Substitutions in a nanobody directed against an Acidobacteriota cupin

Target, a cupin from Acidobacteriota (possibly a single domain): MQNIEFIGTLELGGEISAVENKNARQLFNGVRRQIMEVTLSGEAVLPKHKAAEPITVLCLAGKGVFLAGEELQEEQILETGTLITLEANVPHEVIAKPGLRILVTKFKQDQS

Starting nanobody, numbered sequentially rather than by an antibody scheme: EVQLVESGGGLVQAGGSLRLSCVASGITLSNNFIAWYRQPPGNERDWVATIDDDSTSYADSVKGRFTVSRDNAKNTLYLQMNSLEPEDTATYYCWDGQGAIWGQGTLVTVSS

All structures and effects came from comparing computational predictions, and none was measured.

Round 1 tested Asp52→Gln + Asp53→His + Gly97→Glu. In CDR2, Asp52 had formed a salt bridge with target Lys106 and Asp53 a hydrogen bond with target Asn29; in CDR3, the Gly97 backbone had bonded to target Lys22. The predicted consequence for complex formation was a loss. No reliable pose emerged, although removing acidic groups near a target lysine was a plausible cause.

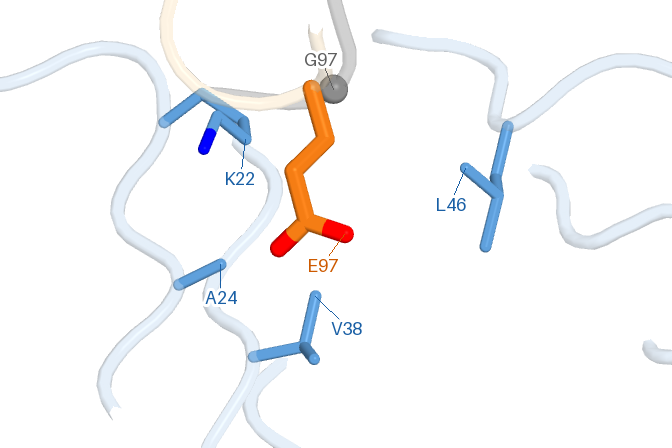
Gly97→Glu overlaid on the earlier pose near target Lys22, Ala24 and Leu46, with the old residue gray, the new one orange and the target blue. In every panel, a dashed line is a polar contact in that particular model; the discussion ignores those that don't recur across predictions.

Round 2 combined Ser57→Asn + Tyr58→Asp + Trp95→Arg. Ser57 had hydrogen-bonded to the target's Ala52 backbone, Tyr58 had grazed its Lys50, and Trp95 had rested on its Leu46 and Pro47. With these introduced, predicted affinity fell. The variant could not be placed confidently; arginine may have suited that nonpolar patch poorly.

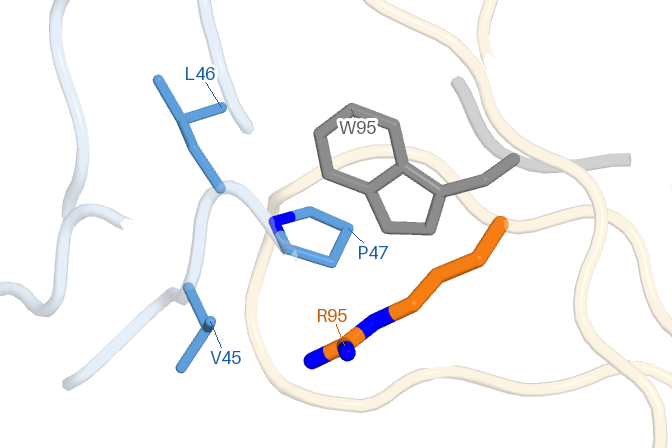
Trp95→Arg beside target Val45, Leu46 and Pro47.

Round 3 introduced Phe33→Ala + Gln98→Ser. Phe33, in CDR1, had lain against target Leu46 and His49, and Gln98 against target Lys22. Following the change, the target was predicted to be bound less well than by the incumbent, still the starting design. The pose was uncertain, but shortening both side chains probably sacrificed packing.

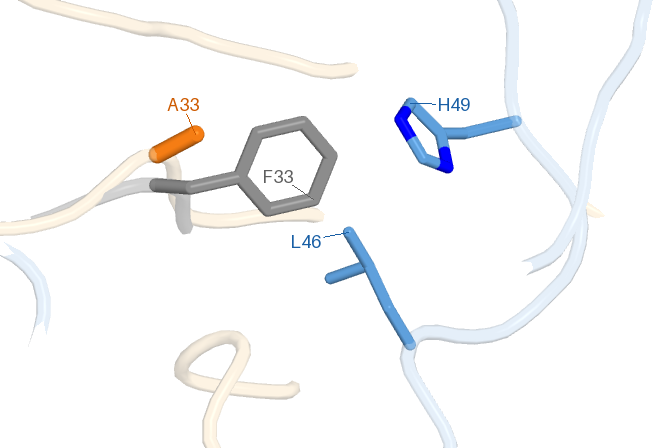
Phe33→Ala overlaid on the earlier pose near target Leu46 and His49.

Round 4 paired Phe33→Tyr + Gly97→Glu, revisiting the ring against target Leu46 and His49 and the backbone bond to target Lys22. Modelled complex formation suffered, again without a dependable pose. Glu97 was shared with round 1, suggesting that an acid fitted badly there, but it was never tested alone.

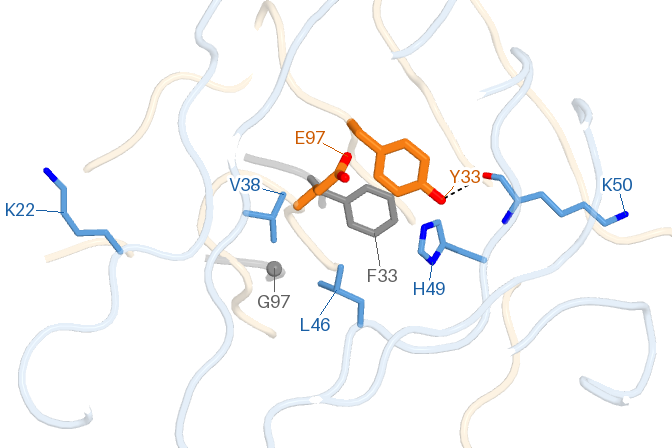
Phe33→Tyr + Gly97→Glu near target Lys22, Leu46 and His49.

Round 5 made Ser55→Lys + Gln98→Asp + Ala100→Glu. Ser55 had hydrogen-bonded to target Glu53, while Gln98 and Ala100 had contacted target Lys22. With these in place, computed affinity dropped. Although each new charge was opposite to that of its former partner, no credible pose was found to explain the result.

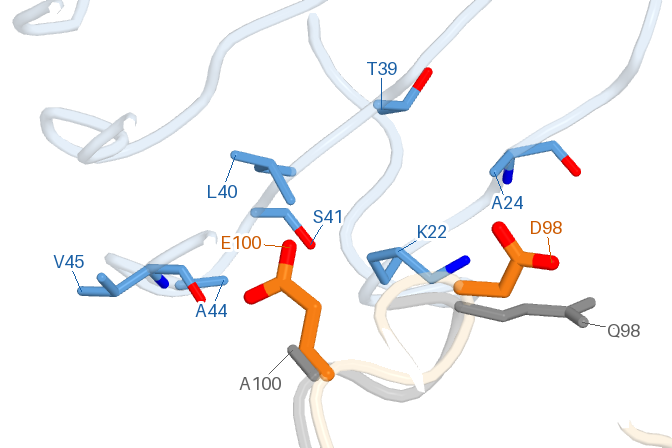
Ala100→Glu + Gln98→Asp overlaid on the earlier pose near target Lys22, Ala24 and Leu40.

Round 6 tested Ala100→Met alone, where the alanine had touched only target Lys22. The target was predicted to be bound far better, and the variant became the incumbent. Met100 lay against target Lys22, Asn23 and Leu40, its long, flexible side chain apparently filling space beyond alanine's reach. Gln98 also gained a backbone-to-backbone hydrogen bond with target Ala24, and Ser57 bonded to the target's Lys50 backbone.

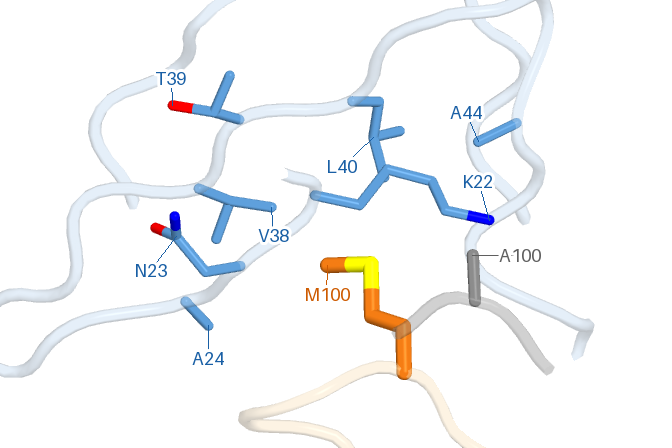
Ala100→Met among target Lys22, Asn23, Ala24 and Leu40.

Round 7 combined Phe33→Tyr + Asp53→Ile. In the incumbent, Phe33 contacted target His49, while Asp53 bonded to target Asn29 and formed a salt bridge with target Lys108. The predicted effect on complex formation was a large loss. Tyr33 kept its contact, but Ile53 only skimmed target Asn29 and Gln34, and Gln98 lost its backbone bond. Leaving target Lys108 without an acidic partner may have contributed.

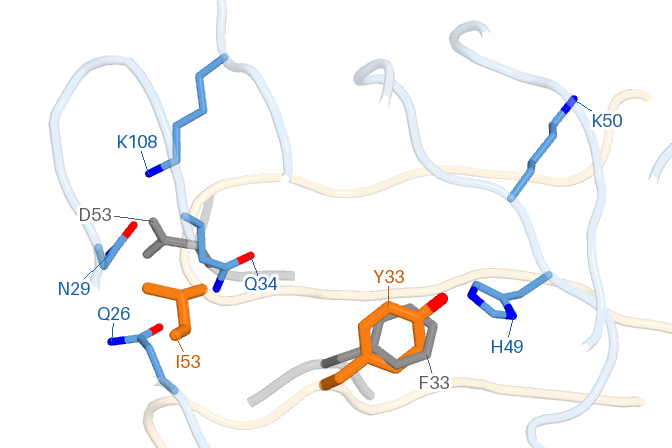
Phe33→Tyr + Asp53→Ile near target Asn29, Gln34, His49 and Lys108.

Round 8 introduced Gly97→Phe + Gln98→Trp + Gly99→Ser. The glycines had brushed target Ala24 and Lys22, respectively, and Gln98 had held the backbone bond to target Ala24. Predicted affinity held roughly steady, so the incumbent stayed. Phe97 packed against target Met36 and Leu46 and Trp98 against target Gln26 and Met36, while Ser99 added little. Lost hydrogen bonds from Asp53 and Ser57 may have offset the new packing.

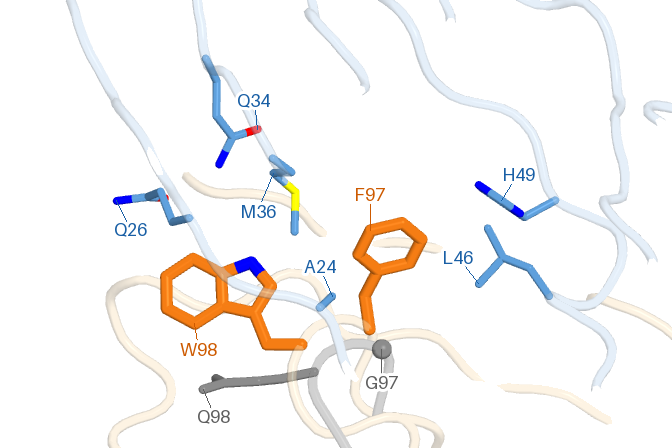
Gln98→Trp + Gly97→Phe near target Gln26, Met36 and Leu46.

Round 9 made Phe33→Leu + Ser55→Gly + Gly99→Asp, at residues that had respectively contacted target His49, bonded to target Glu53 and grazed target Lys22. The target was expected to be bound less well than by the incumbent. Leu33 and Asp99 made only marginal contact, and Gly55 no consistent contact. Asp54 gained a salt bridge to target Lys106, which apparently did not make up for the polar contacts lost at Asp53, Ser55 and Ser57.

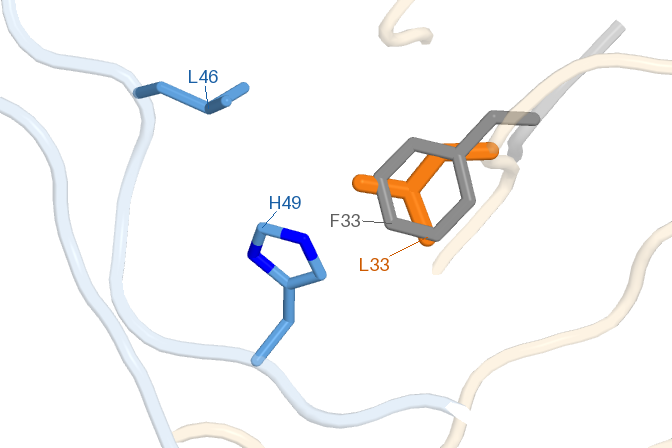
Phe33→Leu beside target Leu46 and His49.

Round 10 tested Asp52→Ala + Ser55→Ala, at the partners of target Lys106 and Glu53. Modelled complex formation suffered a large loss, and no trustworthy pose remained. Alanine could provide neither the salt bridge nor the side-chain hydrogen bond, so at least one was probably important.

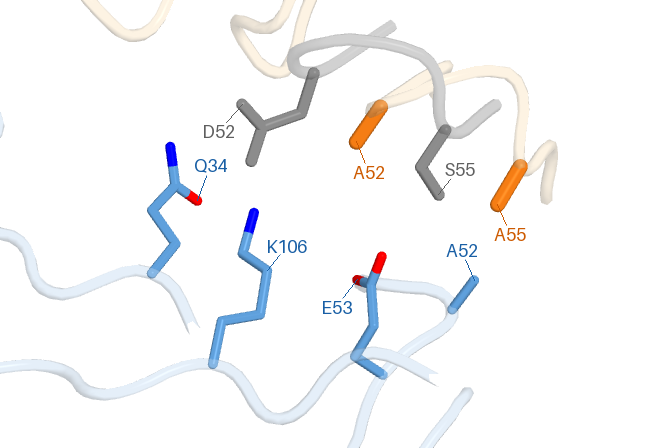
Asp52→Ala + Ser55→Ala near target Glu53 and Lys106.

Round 11 combined Phe33→Gln + Ser57→Val + Gly97→Phe. Phe33 had contacted target His49, Ser57 had bonded to the target's Lys50 backbone, and Gly97 had brushed target Ala24. With these introduced, predicted affinity rose, and all were carried forward. Val57 packed along target Lys50, Ala51 and Ala52, while Phe97 met target His49, which Gln33 now scarcely reached. The added packing plausibly outweighed several lost contacts, including the salt bridge from Asp60 to target Lys50, but no substitution could be credited individually.

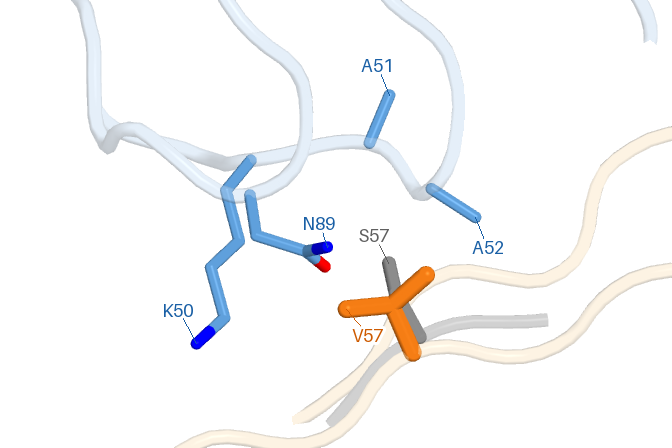
Ser57→Val beside target Lys50, Ala51 and Ala52.

Round 12 paired Tyr58→Arg + Met100→Ala. Tyr58 had grazed target Lys50, whereas Met100 had spanned target Lys22, Asn23, Ala24, Leu40 and Leu46. The target was predicted to be bound far worse than by the incumbent. Arg58 found no stable partner, Ala100 retained only target Lys22, and Gln98 lost its backbone bond. Given round 6, removing the methionine was the likelier cause.

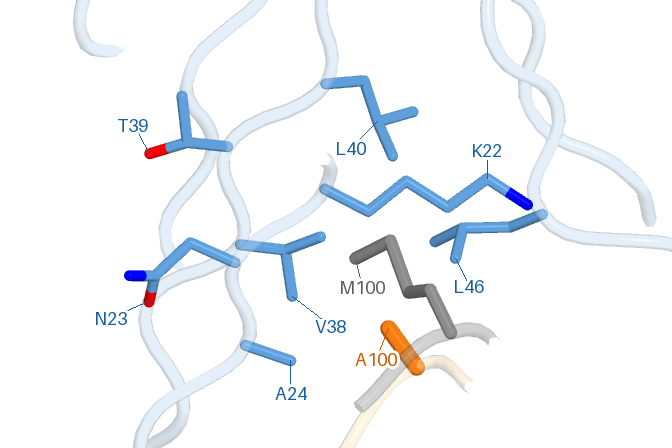
Met100→Ala among target Lys22, Asn23, Ala24, Leu40 and Leu46.

Round 13 introduced Leu29→Ile + Gln98→Trp. Leu29, in CDR1, had made no lasting target contact; Gln98 had touched target Ala24 and Met36 and bonded to the Ala24 backbone. The predicted consequence was a gain in complex formation, and both were kept. Ile29 stayed out of contact, while Trp98 preserved the backbone bond and covered target Gln26 and Met36. Asp60 also regained target Lys50. The broad indole ring was the more likely contributor, although it was not isolated.

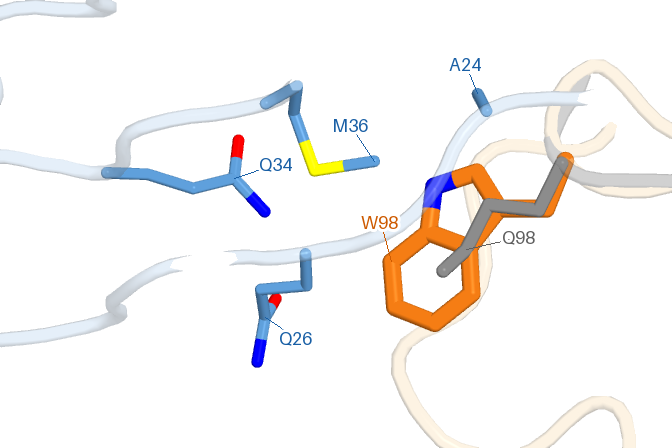
Gln98→Trp near target Ala24, Gln26 and Met36.

Round 14 made Asp53→Pro + Gly99→Ser. Asp53 had formed a salt bridge with target Lys108, and Gly99 had skimmed target Lys22. Computed affinity rose, giving a new incumbent. Pro53 made no consistent contact and Ser99 remained peripheral, but Asp54 now formed a salt bridge with target Lys106 and lay against target Lys108. Proline, unlike the isoleucine of round 7, may have shaped the loop so that the neighboring acid could take over.

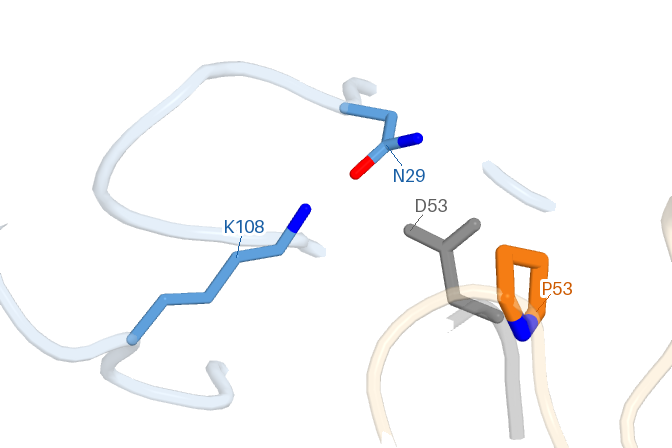
Asp53→Pro near target Asn29 and Lys108.

Round 15 tested Ser99→Gln + Met100→Leu. Ser99 had brushed target Lys22, and Met100 had contacted target Lys22, Asn23 and Leu40. The target was predicted to be bound about as well as by the incumbent, which was retained. Gln99 made no steady contact, and Leu100 kept target Lys22 and Asn23 without reaching Leu40, suggesting that another sizeable nonpolar residue could serve there.

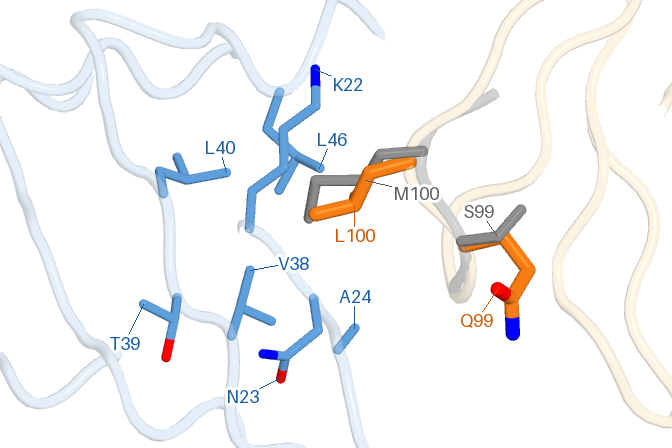
Met100→Leu + Ser99→Gln near target Lys22, Asn23 and Leu40.

Round 16 combined Asp52→Asn + Ser55→Ala. Asp52 had paired with target Lys106 while lying near the like-charged target Glu53, to which Ser55 bonded. Modelled complex formation showed a large loss. Asn52 and Ala55 only grazed their former partners, and Asp54 also lost target Lys106. This polar network evidently mattered more than any relief of charge repulsion, although the two substitutions were not separated.

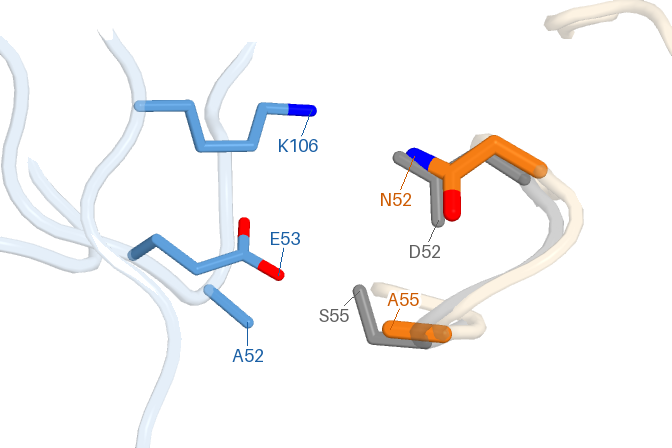
Asp52→Asn + Ser55→Ala near target Ala52, Glu53 and Lys106.

The best design was that of round 14, carrying Leu29→Ile + Phe33→Gln + Asp53→Pro + Ser57→Val + Gly97→Phe + Gln98→Trp + Gly99→Ser + Ala100→Met. It was predicted to bind far better than the start, with a confidently modelled interface.

Its sequence was: EVQLVESGGGLVQAGGSLRLSCVASGITISNNQIAWYRQPPGNERDWVATIDPDSTVYADSVKGRFTVSRDNAKNTLYLQMNSLEPEDTATYYCWDFWSMIWGQGTLVTVSS

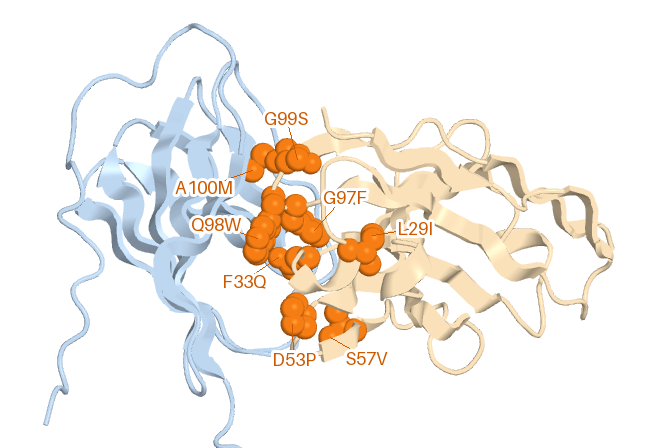
The final complex, with the target pale blue, the binder pale orange and side chains differing from the start as orange spheres.

Overall, the predictions favored large nonpolar side chains in CDR3: methionine or leucine at 100 against target Lys22 and Asn23, and, in the combinations kept, Trp98 over target Gln26 and Met36 and Phe97 against target Leu46 and His49. In CDR2 they favored acids at 52 and 54 facing target Lys106 and Lys108, a hydroxyl at 55 for target Glu53, and valine at 57 against target Lys50 and Ala52. Trp95 and the untested framework residues Tyr37, Trp47, Asp60 and Trp102 held the target's Pro47–Lys50 loop. The predictions argued against alanine at 100 and against stripping the charge at 52 together with the hydroxyl at 55. More tentatively, since these appeared only in combinations, they disfavored acids at 97–100, arginine at 95 and tyrosine at 33.